# Shaping a minibinder against a Ruminococcus DUF2591 protein

The surface this binder covers combines acidic loops, exposed aromatic rings and the end of a helix. It belongs to a DUF2591 domain-containing protein from Ruminococcus.

Target: MLDTIRKLIDDMSKEYGEDFIWWDSSAFGFSSESIARFVNELKIELGPDDPFAADEIIMAAKCDANDDVLFYSPKLSELRIYHLTWSHCREKEGFPTCVRFESAESAATYIKQNFEEDYL

Starting 68-residue minibinder: MRRRRQVSPAKVAELARTVRDKLIRHGDEEGLREFRRAEAEYERTGDANAYFRVLRRLNRPASPKYGD

The predicted pose of the binder on its target:
């Protein structure tokens, strides 16, 4: 799932060029420190009892047009785009907002449609 | 394949606020000068796509200055 979504994001980046807004965190060369900051911020905002934050979370990609980050949960076999608030604290119910995906293909379709609708 | 539409004013305003707040929070004086220059150019030309491109570059995660 993770390798598949990263490949699909890289393919879209090639198709749309410099106007594409998503960056594969493995291919783009994010530092381990930067990746840890995004993951830790999500865990803080969700709190320790949230099933998505309860175990390993992997940052898959980052949007440079807003505060959206794509995360993967190996345990849940699930991808989510979260809109981070950067409050550095547990957020109230309903935040951070997210979109859930059970497959790499559905996440890629959403990203492509959103980009074409709002940024082309 | 060319861009045909302007980015919406709402998306421009949201990203501009995000970028400005991050630059101020981290004391990035060079970034703030670039941001203010881009803002002035946008006010002069009305070219939202050009402004958005600068804002995205300032917000770009490829070399995240702040980890935010």
């Amino acid at each position: 799932m993770l390798d598949t979504i990263r490949k699909l994001i890289d393919d879209m980046s090639k198709e749309y060029g410099e106007d594409f807004i998503w960056w594969d965190s493995s291919a783009f060369g994010f530092s381990s420190e930067s990746i840890a900051r995004f993951v830790n911020e999500l865990k803080i905002e969700l709190g320790p009892d949230d099933p998505f934050a309860a175990d390993e979370i992997i940052m898959a990609a980052k949007c440079d047009a807003n505060d959206d980050v794509l995360f993967y949960s190996p345990k849940l076999s699930e991808l989510r785009i979260y809109h981070l608030t950067w409050s550095h604290c547990r957020e109230k119910e309903g935040f951070p907002t997210c979109v859930r995906f059970e497959s790499a293909e559905s996440a890629a379709t959403y990203i492509k449609q959103n980009f074409e609708e709002d940024y082309l | 394949m060319r861009r045909r539409r302007q980015v919406s004013p709402a998306k421009v305003a949201e990203l501009a606020r995000t970028v400005r707040d991050k630059l101020i929070r981290h004391g990035d004086e060079e970034g703030l000068r670039e941001f203010r220059r881009a803002e002035a150019e946008y006010e002069r030309t009305g070219d939202a796509n050009a402004y958005f491109r600068v804002l995205r570059r300032l917000n770009r995660p490829a070399s995240p200055k702040y980890g935010d």

Every structure and binding outcome here is computed, with no measurement behind it. Each round mutates the current lead, initially the starting design, and is judged against it.

## Round 1: R56N

Q: True or false: R56N would outperform the current lead?

A: False; predicted binding is far worse. In binder helix 3, R56 forms a salt bridge with target D64, hydrogen-bonds to the E18 and F20 backbones, and lies against I21 and A65. Asparagine is probably too short to span this site, and the variant cannot be placed reliably.

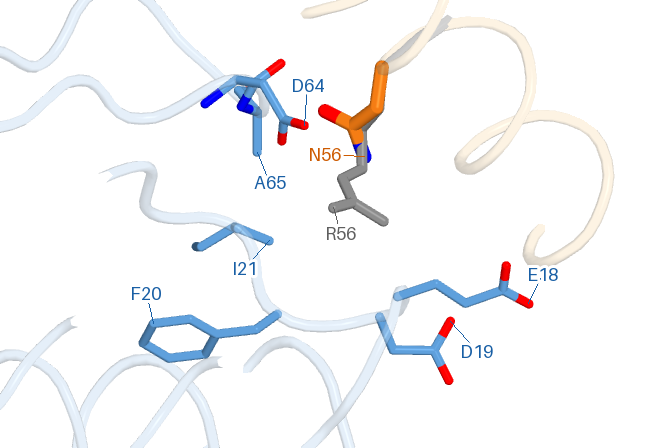
R56N near target E18–I21, D64 and A65, with the old side chain gray, the new orange and target residues blue. In every panel, a dashed line is a polar contact in that particular model; some don't hold up in repeat predictions, and the text doesn't count them.

## Round 2: D21R

Q: Is D21R a gain-of-affinity mutation?

A: Yes, predicted affinity improves. In binder helix 1, aspartate has no steady partner, whereas arginine forms a salt bridge with target D67. Longer reach and complementary charge plausibly explain the gain. D21R joins the current lead.

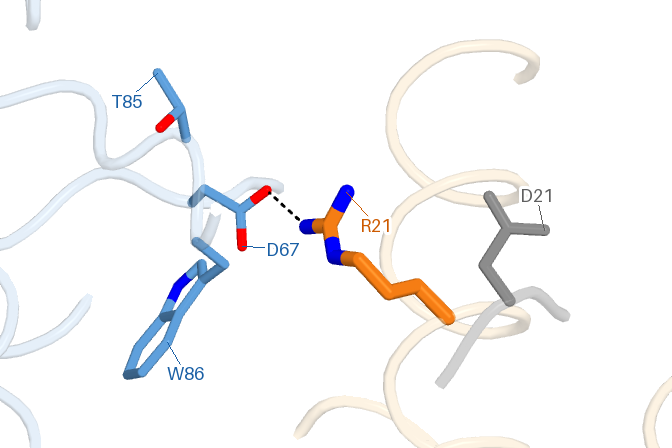
D21R beside target D67, T85 and W86.

## Round 3: R3A

Q: Does R3A help, hurt or do neither?

A: It is predicted to be neutral. Neither residue at this binder loop position engages the target steadily. Binder R21 gains contact with target W86, without evident benefit, and R3 stays.

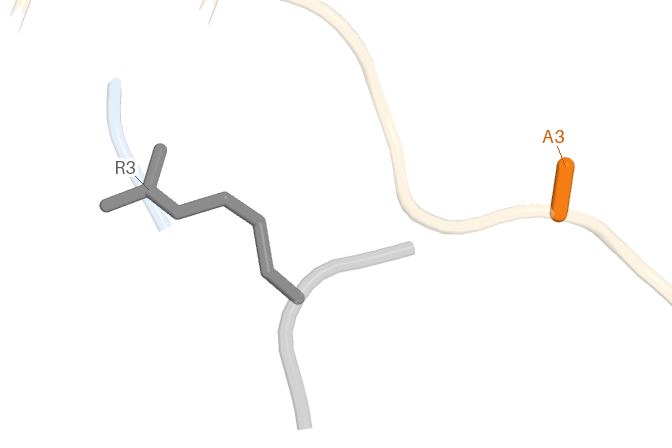
R3A, with no target residue near enough to draw.

## Round 4: N59E

Q: Should N59E go forward in affinity maturation?

A: No; it severely undermines modelled binding. N59, in binder helix 3, hydrogen-bonds to the backbone of target D64 and N66. Glutamate cannot donate such bonds and brings negative charge to an acidic loop, which may be why no dependable binding arrangement emerges.

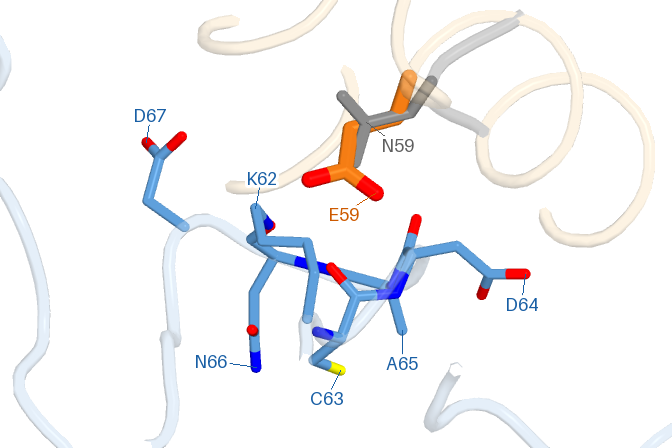
N59E beside target K62–D67.

## Round 5: P64A/D68E

Q: True or false: P64A/D68E would beat the current lead?

A: True, by a large predicted margin. In binder helix 3, P64 has no steady contact, while A64 meets target F30 and hydrogen-bonds through its own backbone to S34. At the binder's tail, D68 only grazes target R37, F38 and K62, while E68 rests against W86.

Binder S63 also gains target F30 and K62, and binder R21 gains W86, although binder N59 and P61 release N66 and F30, respectively. Replacing proline frees a backbone NH and glutamate adds reach, but neither mutation can be credited alone. Both are carried forward.

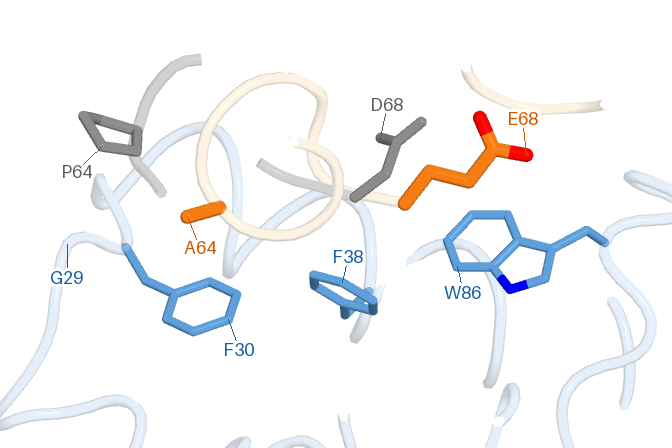
P64A/D68E with target G29, F30, F38 and W86.

## Round 6: L15Y

Q: Does L15Y raise affinity?

A: No, computed affinity falls sharply. L15, in binder helix 1, sits against target A65. Tyrosine keeps that contact and adds a hydrogen bond to the D64 backbone, but binder E14 loses target H83, and binder T18 and R21 lose their bonds to D67. The larger ring may nudge the helix away from those partners.

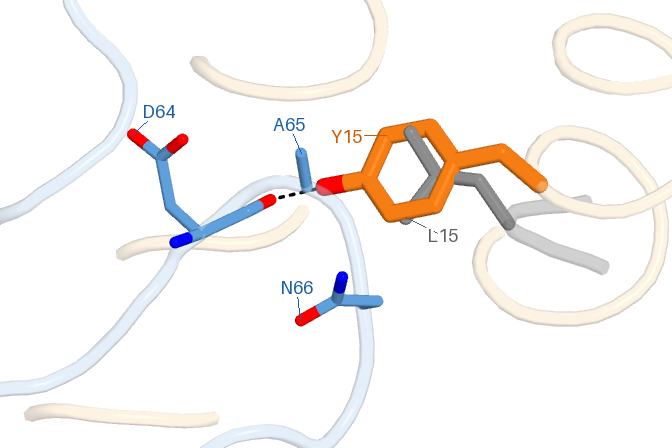
L15Y beside target D64, A65 and N66.

## Round 7: E68K

Q: Is E68K helpful, harmful or neutral?

A: Very harmful, in the prediction. The binder's tail leaves target W86 and merely brushes R37. Binder S63 loses target F30 and K62, and binder A64 loses its bond to S34. Positive charge may be unwelcome near the target's R37 and K62.

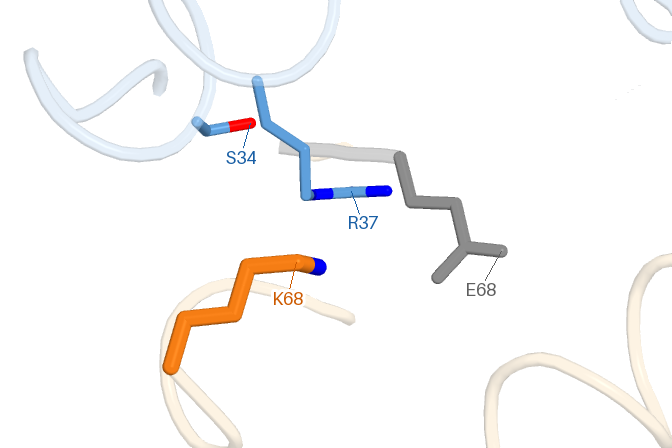
E68K with target S34 and R37.

## Round 8: R60Y

Q: Should R60Y be carried forward?

A: No; binding is expected to weaken greatly. R60, in binder helix 3, lies against target W23 and pairs with D64, while tyrosine holds neither. Binder E14, T18 and R21 also lose contacts, despite gains at R5 and K22. Arginine seems suited to serving an aromatic ring and an acid together.

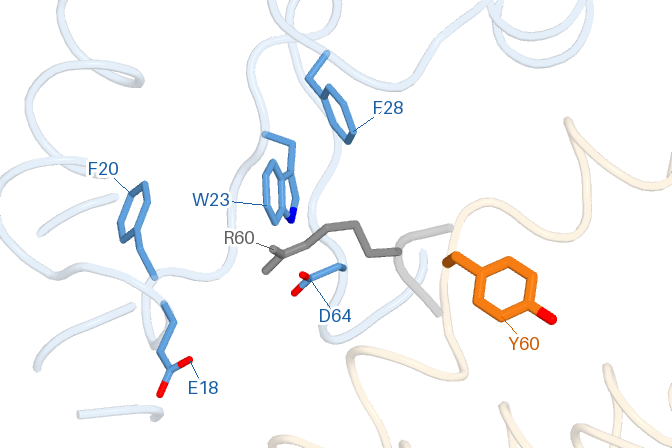
R60Y with target E18, F20, W23, F28 and D64.

## Round 9: V7I

Q: True or false: V7I would bind better than the current lead?

A: True, as modelled. In the binder's opening loop, valine only skims target D118, whereas isoleucine settles against Y119. Its extra carbon probably supplies the reach for hydrophobic contact with the ring. V7I is kept.

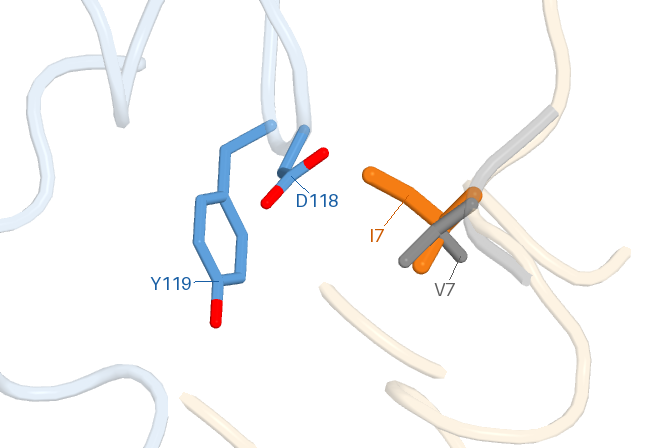
V7I beside target D118 and Y119.

## Round 10: L15I

Q: Is L15I an affinity gain?

A: No, predicted affinity is essentially unchanged. Both isomers touch target A65 from binder helix 1, suggesting that a hydrophobic group of this size suffices. Changes elsewhere, including a salt bridge from binder R4 to target D19, bring no net advantage. L15 stays.

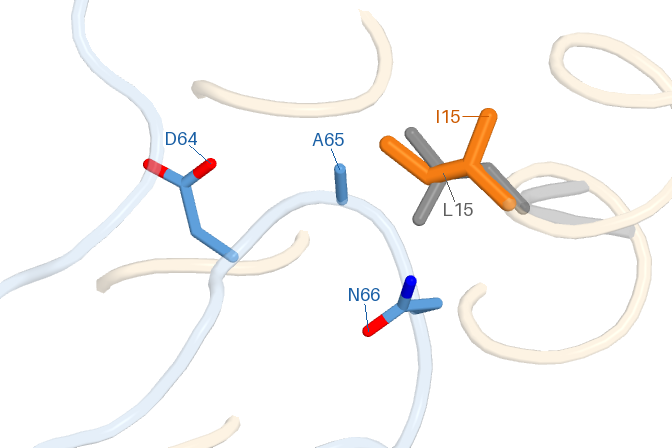
L15I beside target D64, A65 and N66.

## Round 11: R21Y

Q: How does R21Y rate: helpful, harmful or neutral?

A: It hurts computed binding badly. Arginine's links to target D67 and W86 disappear, and the binder sits differently, with tyrosine against target T85, E91, K92 and F95. These new contacts apparently cannot replace the original arrangement and its charge pair.

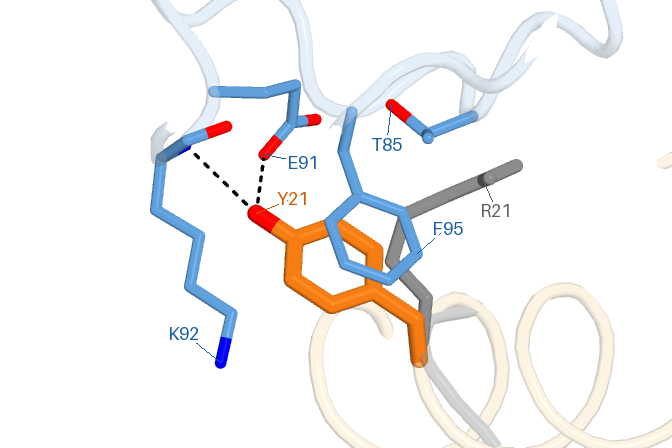
R21Y with target T85, E91, K92 and F95.

## Round 12: E68Q

Q: Does E68Q belong in affinity maturation?

A: No; it weakens predicted binding. Glutamine keeps the binder's tail against target W86, so the contacts do not explain the loss. Because the two side chains are similarly shaped, the missing negative charge is a reasonable suspect.

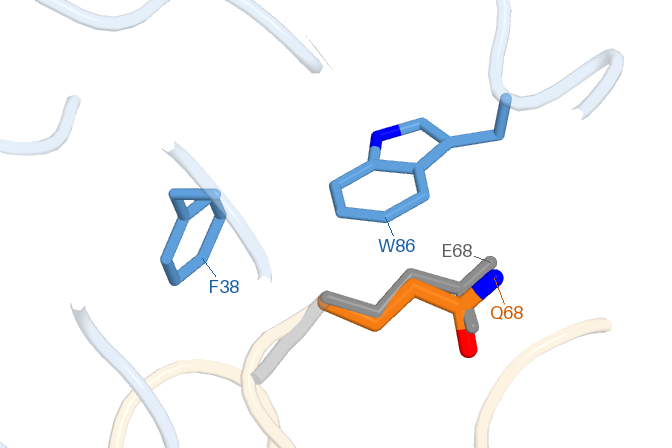
E68Q beside target F38 and W86.

## Round 13: A64I

Q: True or false: A64I would outperform the current lead?

A: False; the two are predicted to roughly tie. In binder helix 3, isoleucine lacks alanine's contact with target G29 but retains F30 and the bond to S34. That bond uses the binder's backbone, perhaps explaining the tolerance. A64 stays.

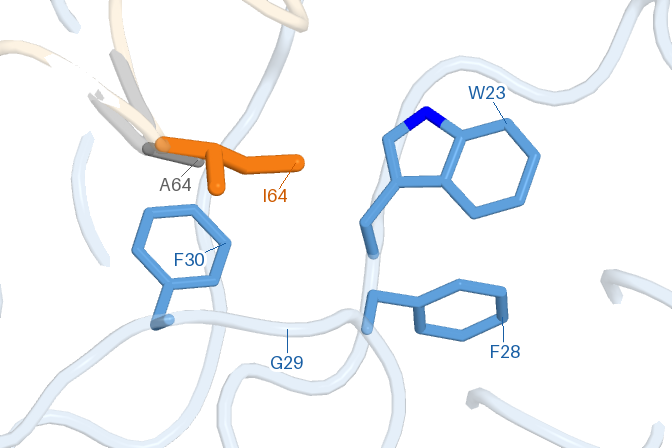
A64I with target W23, F28, G29 and F30.

## Round 14: R21H

Q: Does R21H improve affinity?

A: No, modelled affinity drops. Histidine holds neither target D67 nor W86, and nearby binder T18 also loses D67. A new salt bridge from binder R53 to target D19 does not compensate. Shorter and mostly uncharged, histidine seems a poor substitute for arginine on helix 1.

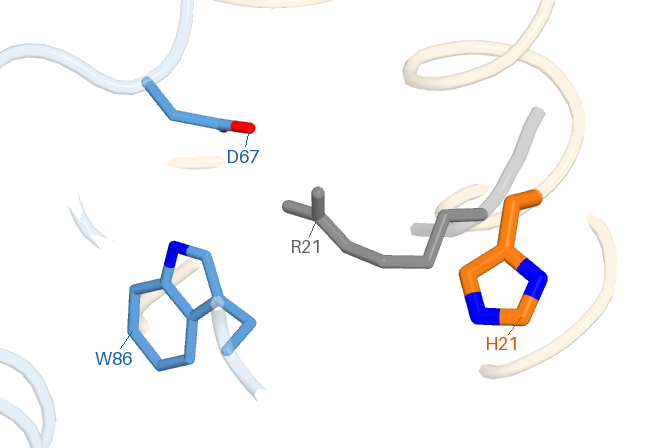
R21H beside target D67 and W86.

## Round 15: Y66E

Q: Does Y66E help, hurt or leave binding alone?

A: It is predicted to hurt greatly. Y66, late in binder helix 3, bonds through its backbone to target R37. Glutamate has no lasting contact, and binder S63 and A64 lose their links to target K62 and S34. Since the lost bond at 66 comes from the backbone, the side chain may act indirectly, by positioning this segment.

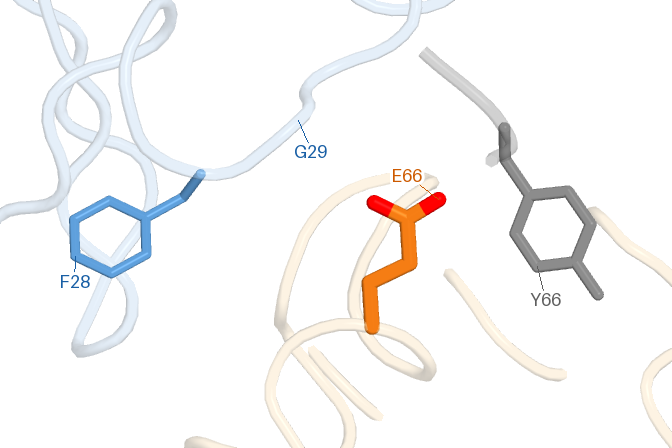
Y66E with target F28 and G29.

## Round 16: R56K/A64I

Q: Should R56K/A64I go forward?

A: It is optional; computed binding is about the same. In helix 3, K56 touches target D64 and bonds to the D19 backbone, replacing arginine's salt bridge and bonds to E18 and F20. Binder I64 trades target G29 for W23. A long, positive side chain may suffice at 56, though lysine is not tested alone. The current lead stands.

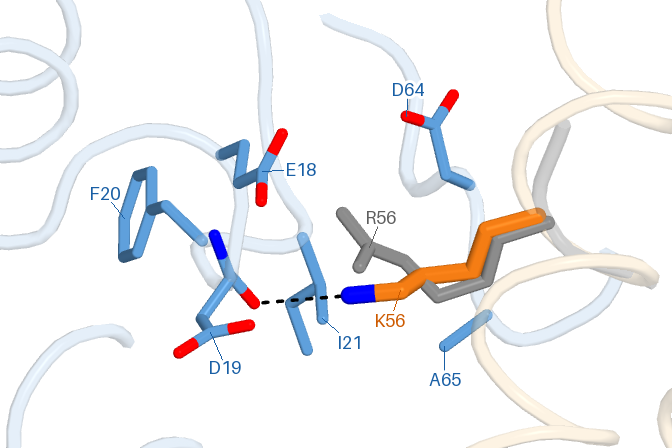
R56K near target E18–I21, D64 and A65.

## Round 17: E68L

Q: True or false: E68L would surpass the current lead?

A: False; it is expected to bind far worse. Leucine at the binder's tail still meets target W86, but the binder docks differently. As with glutamine, touching that ring seems insufficient without the negative charge.

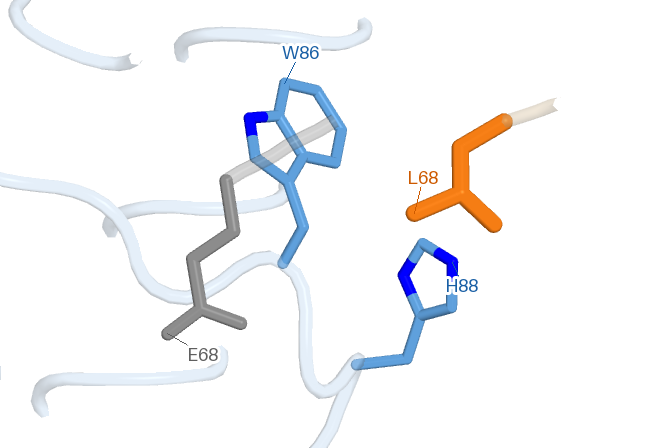
E68L with target W86 and H88.

## What this target wants from a binder

The best design carries V7I/D21R/P64A/D68E. It has a confidently modelled interface and is predicted to bind far better than the start.

Final sequence: MRRRRQISPAKVAELARTVRRKLIRHGDEEGLREFRRAEAEYERTGDANAYFRVLRRLNRPASAKYGE

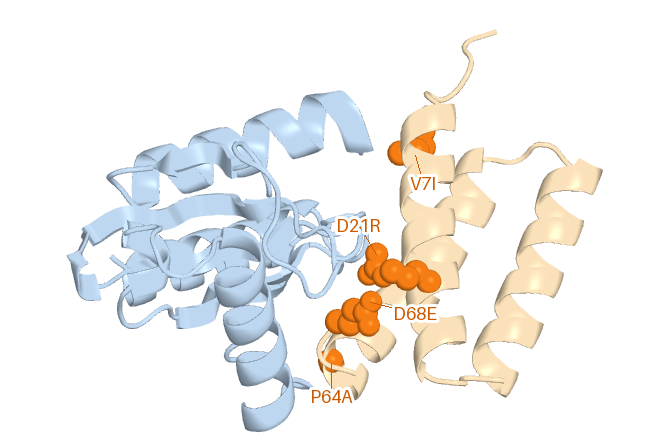
The final complex, with the target pale blue, the binder pale orange and the V7I/D21R/P64A/D68E side chains as orange spheres.

Around the target's acidic D64–D67 loop, the predictions favor long, positive side chains at binder positions 21, 56 and 60, a neutral hydrogen-bond donor at 59, and leucine or isoleucine at 15. Target Y119 is covered by binder I7 alongside K11 and F52, the latter two untested.

Toward the binder's tail, they favor alanine or isoleucine at 64 against target F30, tyrosine retained at 66, and glutamate at 68 beside target W86.

They disfavor tyrosine at binder positions 15, 21 and 60, histidine at 21, asparagine at 56, glutamate at 59 or 66, and loss of the negative charge at 68.